# Single swaps in a nanobody designed against a nucleotidyltransferase family protein

The target was a nucleotidyltransferase family protein from Alphaproteobacteria.

Target sequence: MTSPHLRYSGLPAPDQEAALIAIVQASPVLMRTFEAARALDLPDWWIVSGAIYNQVWNHLTGRPEMTGVKDIDLFYFDPDTSYEAEDAAIRRASACFAEVPPVEVRNQARVHLWYEQHFGQTYDPLTKTTDGIDNFVCQTHAVGMRLGPDGFEVYAPFGLEDIFAFRLTPNPVRDGRKTHMAKAARQSAVWPELEIVAWPD

Starting nanobody, numbered sequentially along the chain: QVQLQESGGGLVQPGGSLRLSCAASGFTFSLTNMSWVRQAPGEGREWVSTISYNGGDTYYADSVKGRFTIARDNVKNTLYLLMDSLKSDDTAVYYCARYIGSDYGFDYWGQGTQVTVSS

In silico complex, binder last:
Amino acid sequence: MTSPHLRYSGLPAPDQEAALIAIVQASPVLMRTFEAARALDLPDWWIVSGAIYNQVWNHLTGRPEMTGVKDIDLFYFDPDTSYEAEDAAIRRASACFAEVPPVEVRNQARVHLWYEQHFGQTYDPLTKTTDGIDNFVCQTHAVGMRLGPDGFEVYAPFGLEDIFAFRLTPNPVRDGRKTHMAKAARQSAVWPELEIVAWPD
Amino acid sequence: QVQLQESGGGLVQPGGSLRLSCAASGFTFSLTNMSWVRQAPGEGREWVSTISYNGGDTYYADSVKGRFTIARDNVKNTLYLLMDSLKSDDTAVYYCARYIGSDYGFDYWGQGTQVTVSS
């Protein structure tokens, strides 16, 4: 018998996806966010990462929703990579979200333009929003959702098991050791149930 | 194009005070979360403080809590760091940066301003 917070760990992938969607639907804040994001309809938009797995962990551990959430990341993909175009998308978005944490709007077509200066590593130009999710420092964080006319779509290139197992697994496709360890420490302070997998040598 | 220009650094005695400024242009400053980050000689960059786009939320590293205050003026497009009770450990180049979320951190940094706390 597993601990109550691990009750979805080890289930088949379709059952884990159904559980994820149900947990998100139980959050009025996330549902307002997804409905506003759908209405905003930025090209190839996805809500990604912390907004999703934080809600899973809060729900399964009985913590208030939005525990540990500073902002909500809304990724999109527009081949117009100018700062002006992204700033315009941010201004459009600022009118759309009410009674939710701040929504950070970021064009994934621009990541390669600033990534090397900040991280000292090259970053190949992306071709769609979900390509950016593949490159997250932690495999556990690599999750995205969008809401269409027929319901939710889920993108999880490494599956959902690590989220439901409360396991922070590094993604060594890029050099992210310092970032992984720092973020894992912050998350473990909020959810002591988390298991940190060390960065591979 | 995005521009961030820090100023207000200098030489100060321990226990002294400084106010750093960062002039921002090329983006909608009032919709952008902003941070101060510092780098001491021979060290990696250390996050100091973050302020939300509207100024409603502020966050501080434990090493500066109670001594530093982050502020913003969205009319002048200017970010501030008010530093009191300065210690030699605060000696660093201080950078203004755009915070773009927990997955990427920062996408643009200023050139920095030097703060030196003499012993």
């Amino acid at each position: 018998m597993t601990s109550p917070h691990l009750r979805y760990s080890g289930l088949p992938a379709p059952d884990q996806e159904a559980a994820l969607i149900a947990i998100v639907q139980a959050s009025p804040v996330l549902m307002r966010t997804f409905e506003a994001a759908r209405a905003l309809d930025l090209p190839d938009w996805w809500i990604v990462s912390g907004a999703i797995y934080n809600q899973v962990w809060n729900h399964l551990t009985g913590r208030p929703e939005m525990t540990g959430v500073k902002d909500i990341d809304l990724f999109y993909f527009d081949p117009d990579t100018s700062y002006e175009a992204e700033d315009a998308a941010i201004r459009r978005a600022s009118a759309c979200f009410a009674e939710v944490p701040p929504v950070e709007v970021r064009n994934q077509a621009r990541v390669h333009l600033w990534y090397e200066q900040h991280f000292g590593q090259t970053y190949d130009p992306l071709t769609k929003t979900t390509d950016g999710i593949d490159n997250f420092v932690c495999q556990t964080h690599a999750v995205g959702m969008r809401l269409g006319p027929d319901g939710f779509e889920v993108y999880a290139p490494f599956g959902l098991e690590d989220i439901f197992a409360f396991r922070l697994t590094p993604n060594p496709v890029r050099d992210g050791r310092k970032t992984h360890m720092a973020k894992a420490a912050r998350q473990s302070a909020v959810w002591p149930e988390l298991e940190i997998v060390a960065w591979p040598d | 194009q995005v521009q961030l220009q820090e100023s207000g650094g200098g030489l100060v005695q321990p226990g002294g005070s400084l106010r750093l400024s960062c002039a921002a242009s090329g983006f909608t400053f009032s919709l952008t979360n902003m941070s101060w980050v510092r780098q001491a000689p021979g060290e990696g960059r250390e996050w100091v403080s973050t302020i939300s786009y509207n100024g409603g939320d502020t966050y501080y590293a434990d090493s500066v809590k109670g001594r530093f205050t982050i502020a913003r003026d969205n009319v002048k497009n200017t970010l501030y760091l008010l530093m009191d009770s300065l210690k030699s450990d605060d000696t660093a180049v201080y950078y203004c940066a755009r915070y773009i979320g927990s997955d990427y951190g920062f996408d643009y940094w200023g050139q920095g301003t030097q703060v030196t706390v003499s012993s």

Every structure and binding outcome described here was predicted by computation, and none was measured.

Mutant 1. The starting nanobody, which served as the first reference, received glutamate in place of Asp103 in CDR3. The aspartate had hydrogen-bonded to target Ser49, rested against Phe136 and formed a salt bridge with Lys183, while lying near the like-charged Asp73. Relative to the reference, the swap strengthened the predicted association. Glutamate kept the favorable contacts and reached target Phe75, and its extra length probably eased the repulsion from Asp73. Binder Gln1 also met target Tyr83, and binder Tyr108 gained hydrogen bonds to target Tyr83 and Arg110. This mutant became the reference.

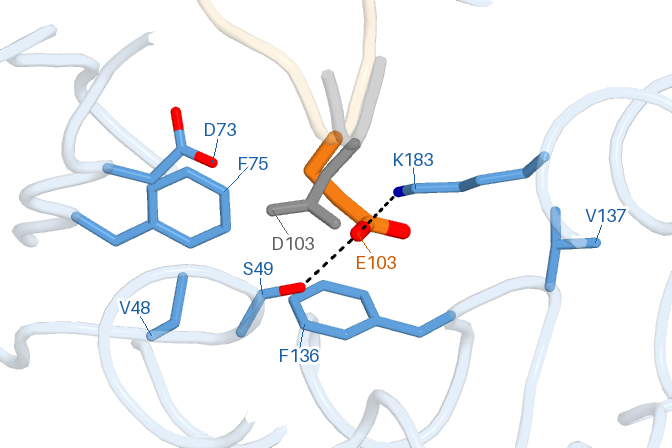
Glutamate (orange) in place of Asp103 (gray), with target residues in blue, including Ser49, Asp73, Phe75, Phe136 and Lys183. Each close-up shows one of several predicted models, with close polar atoms joined by dashes; the text goes by what most predictions agree on, which may be fewer bonds.

Mutant 2. Histidine was put in place of Tyr99, a CDR3 residue that had lain against target Asp71 and Glu104, hydrogen-bonding to Asp71 and, through the backbone, to Arg106. For this mutant, the computed affinity declined. Histidine kept the backbone bond and bonded to target Glu104 but lost Asp71, which the smaller ring probably could not reach. Binder Gln1 and Tyr108 also let go of target Tyr83.

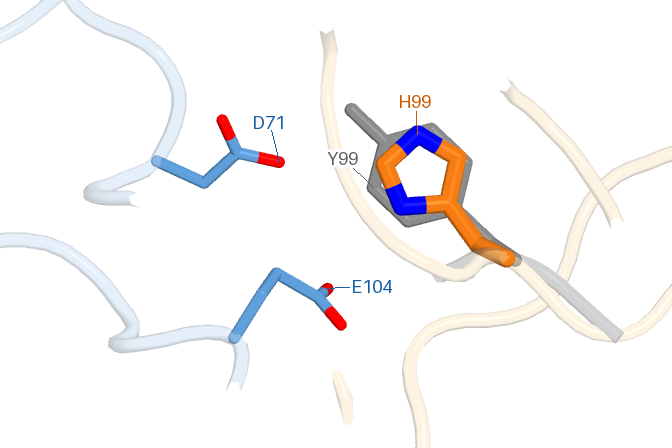
Histidine in place of Tyr99, beside target Asp71 and Glu104.

Mutant 3. Methionine went in place of Ile100 in CDR3, where isoleucine had sat against target Arg106 and Trp114. Predicted binding trailed that of the reference. Methionine touched the same residues, so its own contacts did not explain the result. The cost may have arisen nearby, where binder Tyr108 lost its hydrogen bond to target Arg110 and its contact with Trp114.

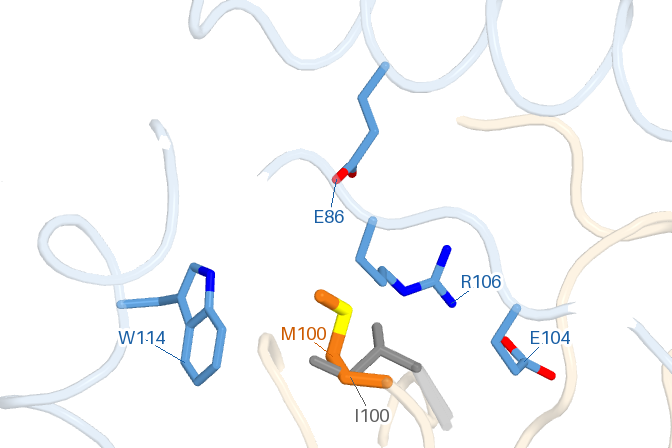
Methionine in place of Ile100, with target Glu86, Glu104, Arg106 and Trp114.

Mutant 4. The swap was aspartate in place of Tyr99, whose side chain had covered target Asp71 and Glu104 and bonded to the former. With this change, the modelled affinity slipped. Only the backbone bond to target Arg106 survived at this position. As with histidine, losing the tyrosine's contacts was the likely cause, and a negative charge was probably a poor match for two acidic neighbors.

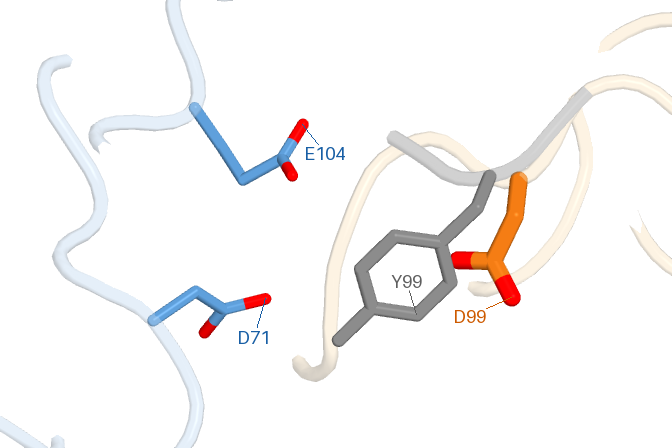
Aspartate in place of Tyr99, with target Asp71 and Glu104.

Mutant 5. Tryptophan was tried in place of Glu103, which had bonded to target Ser49, paired with Lys183 and touched Phe75 and Phe136. Predicted binding went down sharply. Of those partners, the indole retained only Phe136. Both acids tried here had engaged the serine and the lysine, suggesting that the site rewarded a carboxylate more than added hydrophobic surface.

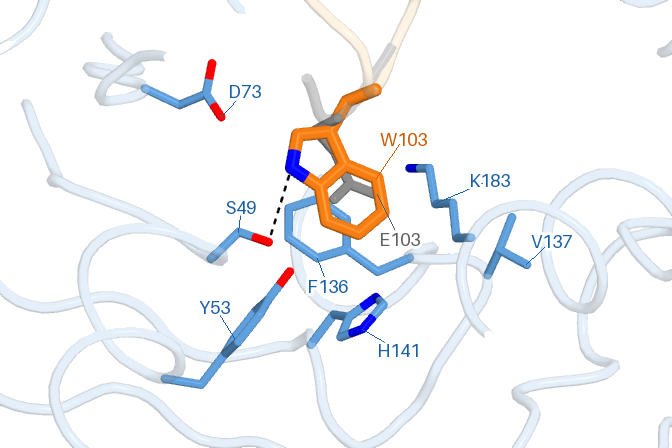
Tryptophan in place of Glu103, among target residues including Ser49, Asp73, Phe136 and Lys183.

Mutant 6. Phenylalanine was put in place of Asp107, a CDR3 residue that had leaned on target Trp114 near the like-charged Glu86. Recognition of the target was predicted to deteriorate greatly. The complex could not be modelled with confidence, so neither new contacts nor a structural cause could be assigned.

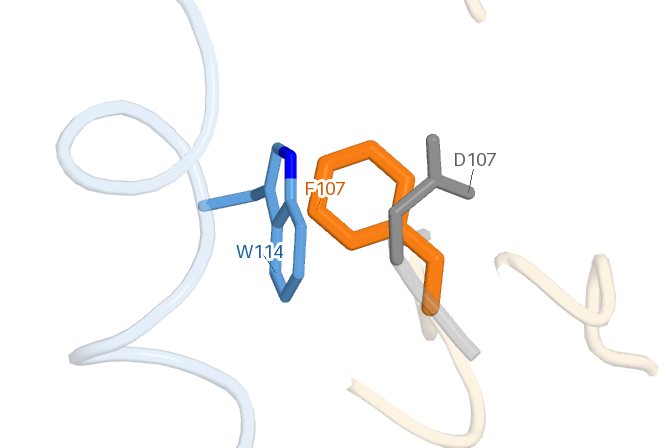
Phenylalanine in place of Asp107, laid onto the reference's pose beside target Trp114.

Mutant 7. Glutamine went in place of Thr32, a CDR1 residue with no consistent target contact. The swap strengthened the modelled association relative to the reference. Glutamine formed a hydrogen bond to target Arg106, probably because its longer side chain spanned a gap that threonine could not. Although binder Tyr108 lost its hydrogen bond to target Tyr83, this mutant became the reference, carrying Gln32 and Glu103.

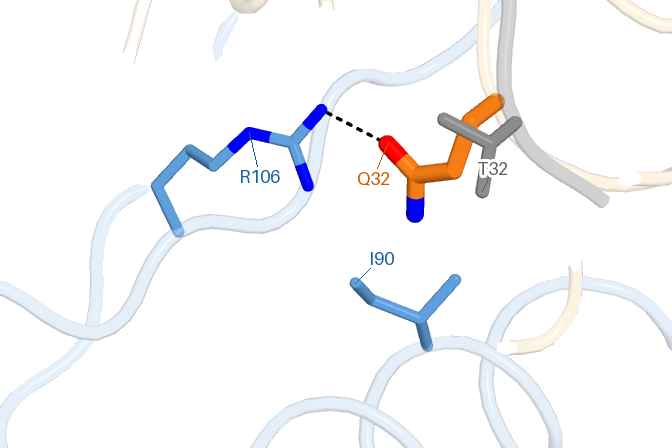
Glutamine in place of Thr32, with target Ile90 and Arg106.

Mutant 8. The swap was tyrosine in place of Asp107, which still lay against target Trp114 and close to Glu86. For this mutant, the predicted affinity declined steeply. As with phenylalanine, no reliable bound arrangement emerged. An aromatic ring seemed poorly tolerated here, with or without a hydroxyl, though no contacts were available to show why.

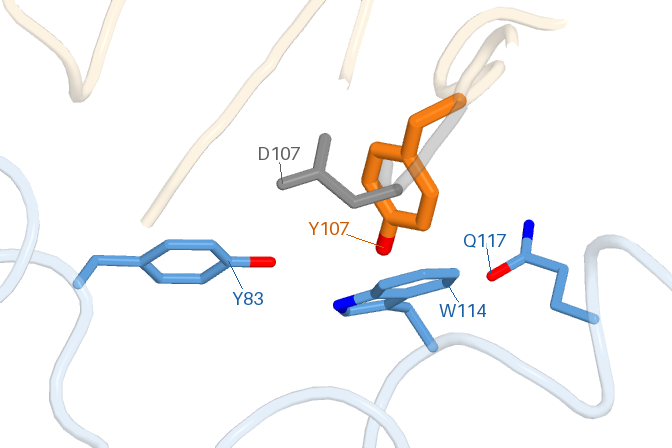
Tyrosine in place of Asp107, with target Tyr83, Trp114 and Gln117.

Mutant 9. Glutamine was tried in place of Phe106, whose ring in CDR3 had rested on target His118. Computed binding fell behind that of the reference. Glutamine still touched that histidine and added a backbone hydrogen bond to it, but binder Tyr108 lost its hold on target Arg110 and Trp114, and binder Gln1 left target Tyr83. The ring may have helped to seat this end of the loop.

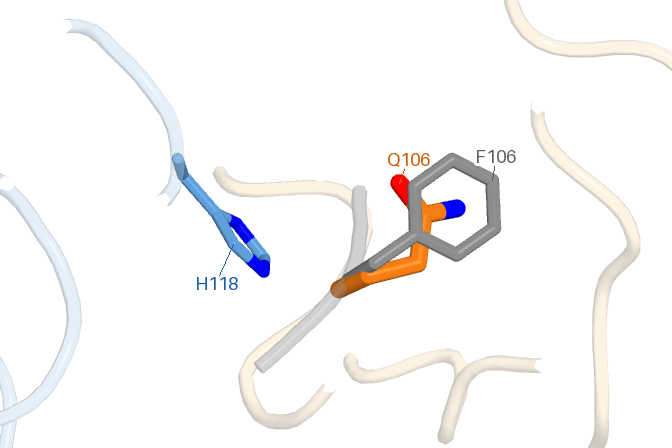
Glutamine in place of Phe106, beside target His118.

Mutant 10. Leucine was put in place of Ile100, which had contacted target Arg106 and Trp114. With this swap, the predicted affinity dropped a long way. Leucine kept both partners and binder Ser102 gained a bond to target Asp73, but binder Gln1 and Tyr108 came off target Tyr83, and Tyr108 lost its bond to target Arg110. Like methionine, leucine carries its bulk farther from the backbone than isoleucine, which may have displaced the loop in a tight space.

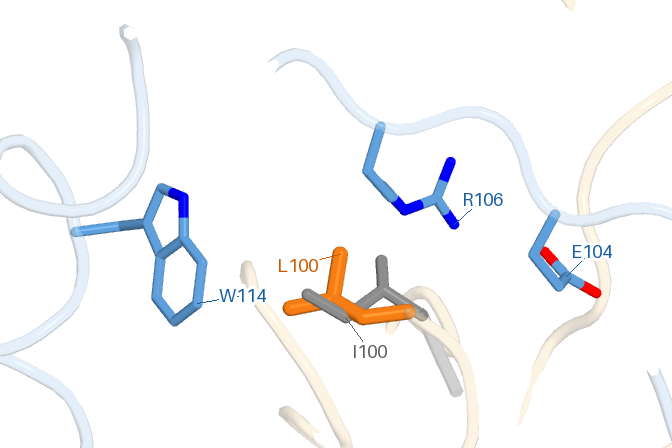
Leucine in place of Ile100, with target Glu104, Arg106 and Trp114.

Mutant 11. Isoleucine went in place of Asp107, the neighbor of target Trp114 and Glu86. Modelled binding went down by a wide margin. Isoleucine lay against target Trp114 and His118, and binder Ile100 and Ser102 gained hydrogen bonds, while binder Tyr108 lost target Trp114 and binder Gln1 lost target Tyr83. These mixed changes did not account for so large a fall, but the aspartate's charge or small size appeared to matter.

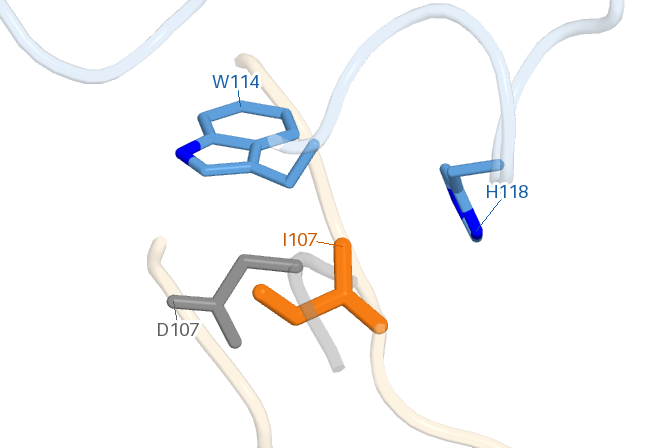
Isoleucine in place of Asp107, with target Trp114 and His118.

Mutant 12. The swap was threonine in place of Leu31 in CDR1, where leucine had nestled against Ile90, Arg91 and Ser94 on a target helix. Recognition was predicted to continue essentially unaltered. Threonine only grazed those residues, but gains elsewhere may have compensated: binder Thr28 met target Arg91, binder Tyr99 met target Glu104, and binder Ser102 bonded to target Asp71. The reference kept Leu31.

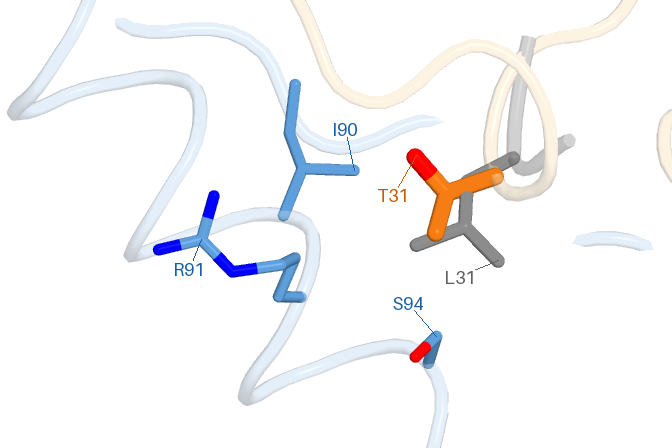
Threonine in place of Leu31, with target Ile90, Arg91 and Ser94.

Mutant 13. Lysine was tried in place of Arg98, which had formed a salt bridge from CDR3 to target Glu86 while lying near target Arg106. Relative to the reference, the swap greatly weakened the predicted association. Lysine lost the salt bridge yet remained near the target's like-charged arginine. Positive charge alone was apparently insufficient, and the pairing probably needed arginine's reach and broad guanidinium group.

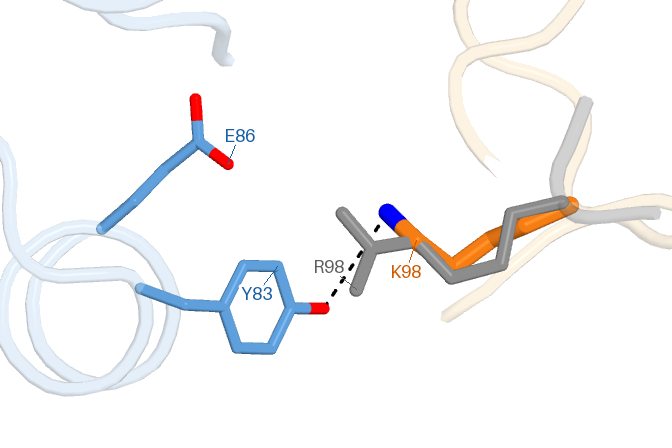
Lysine in place of Arg98, with target Tyr83 and Glu86.

Mutant 14. Leucine was put in place of Asp107, again changing the residue against target Trp114 and near Glu86. The computed affinity of this mutant declined sharply. Leucine touched target Trp114 and His118, but binder Tyr108 lost target Arg110 and Trp114, and binder Leu31 lost target Ser94. As with isoleucine, hydrophobic contact seemed unable to replace what the aspartate supplied.

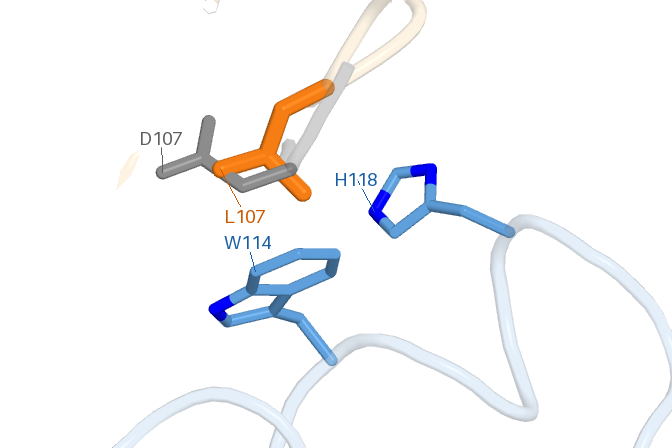
Leucine in place of Asp107, with target Trp114 and His118.

Mutant 15. Alanine went in place of Ile100, whose side chain had pressed on target Arg106 and Trp114. Predicted binding surpassed that of the reference. Alanine itself only brushed target Glu104 and Arg106, but binder Tyr99 settled against target Asp71 and Glu104, and binder Ser102 gained a backbone hydrogen bond to target Asp73. Together with the methionine and leucine results, this suggested a crowded position where less bulk let the neighbors fit better. Ala100 was carried forward.

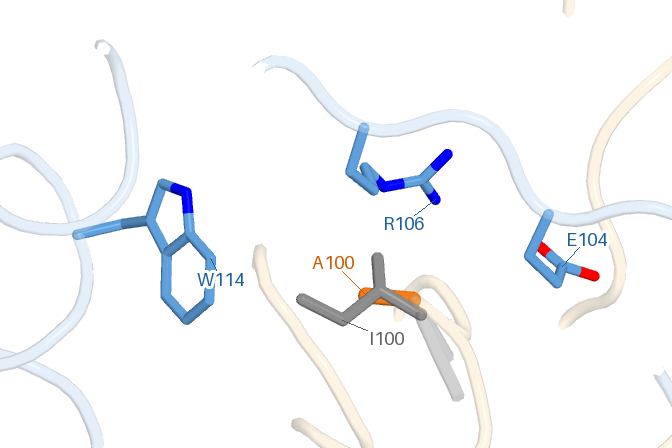
Alanine in place of Ile100, with target Glu104, Arg106 and Trp114.

Mutant 16. The swap was threonine in place of Asn33, a CDR1 residue that had hydrogen-bonded to target Glu104. With this change, the modelled affinity climbed. Threonine gave up the bond and scarcely reached that glutamate, while Tyr53 in the binder's CDR2 came to rest on target Pro102. The new packing may have outweighed a polar contact that had to compete with water. Thr33 joined the reference.

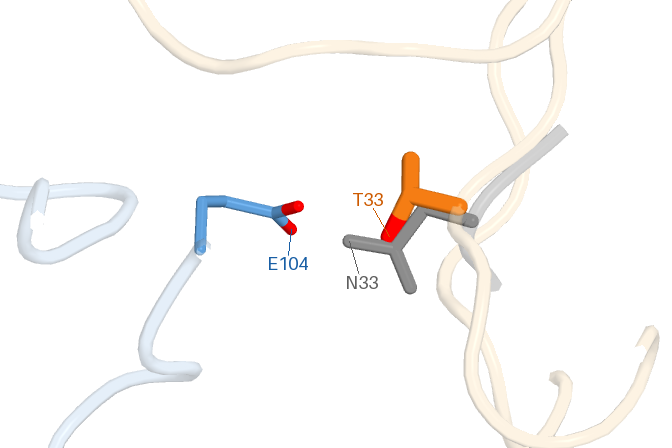
Threonine in place of Asn33, beside target Glu104.

Mutant 17. Valine was tried in place of Asp107. In the current reference, the aspartate still lay by target Trp114 and Glu86, but also made a salt bridge with target Arg106 and a backbone hydrogen bond to His118. Predicted binding went down steeply. Valine kept only the tryptophan contact. Binder Gln32 also lost target Arg106, binder Arg98 lost target Glu86, and binder Tyr53 lost target Pro102. The aspartate probably supported a network of charged and polar groups, consistent with the cost of every uncharged replacement tried.

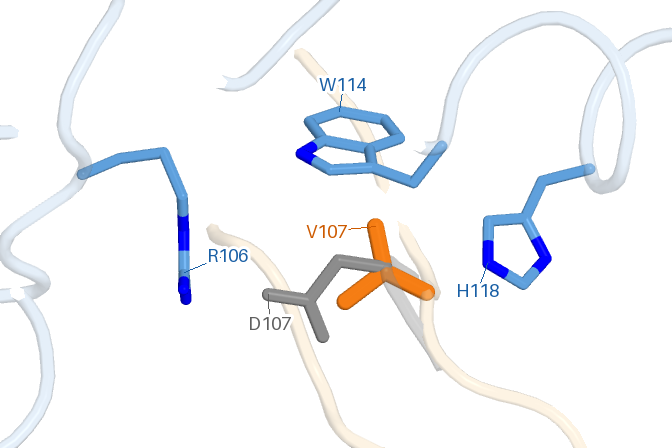
Valine in place of Asp107, with target Arg106, Trp114 and His118.

Mutant 18. Tryptophan was put in place of Gly101, a CDR3 residue in only glancing contact with target Asp71, Asp73 and Glu104. Recognition of the target was predicted to deteriorate severely. The indole reached target Asp73, Phe75 and Trp114, but backbone hydrogen bonds were lost between binder Ser102 and target Asp73 and between binder Asp107 and target His118. Accommodating the ring probably distorted the loop, and Gly101 stayed.

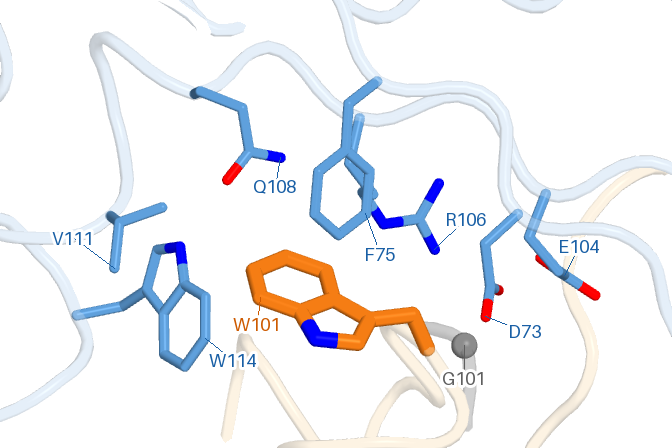
Tryptophan in place of Gly101, among target residues including Asp73, Phe75, Glu104 and Trp114.

The highest-ranked design was mutant 16, with glutamine in place of Thr32, threonine in place of Asn33, alanine in place of Ile100 and glutamate in place of Asp103. Its predicted binding was far better than that of the starting nanobody, and its interface was modelled with confidence.

Final sequence: QVQLQESGGGLVQPGGSLRLSCAASGFTFSLQTMSWVRQAPGEGREWVSTISYNGGDTYYADSVKGRFTIARDNVKNTLYLLMDSLKSDDTAVYYCARYAGSEYGFDYWGQGTQVTVSS

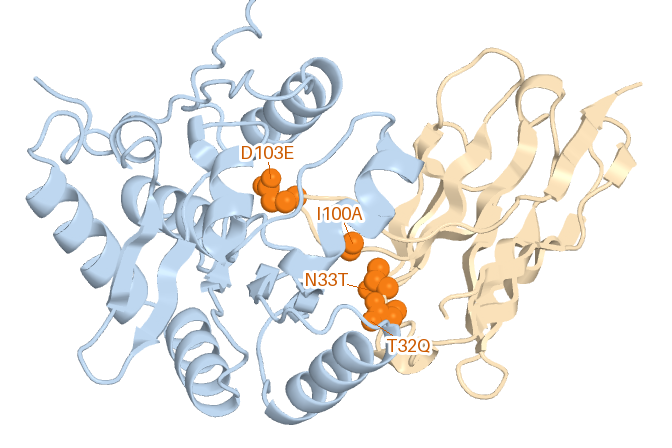
The whole final complex, with the target in pale blue, the binder in pale orange and the side chains that differ from the start as orange spheres.

The predictions favored an interface carried mainly by CDR3, with precisely placed charges: arginine at binder position 98 for target Glu86, glutamate at 103 for target Ser49 and Lys183, and aspartate at 107 for target Arg106. They preferred tyrosine at 99, over target Asp71 and Glu104, and phenylalanine to glutamine at 106. Small residues suited the middle of the loop, with alanine at 100 and glycine at 101. In CDR1 they favored glutamine at 32, reaching target Arg106, and threonine at 33, while 31 accepted leucine or threonine. Binder Thr28, Tyr104, Tyr108 and Trp109 also engaged the target's helices, although none was varied.

The predictions disfavored aromatic or aliphatic residues at binder position 107, tryptophan at 101 or 103, histidine or aspartate at 99, and even the conservative choices of lysine at 98 and leucine or methionine at 100. Overall, they favored polar side chains long enough to reach their partners and a CDR3 free of added hydrophobic bulk.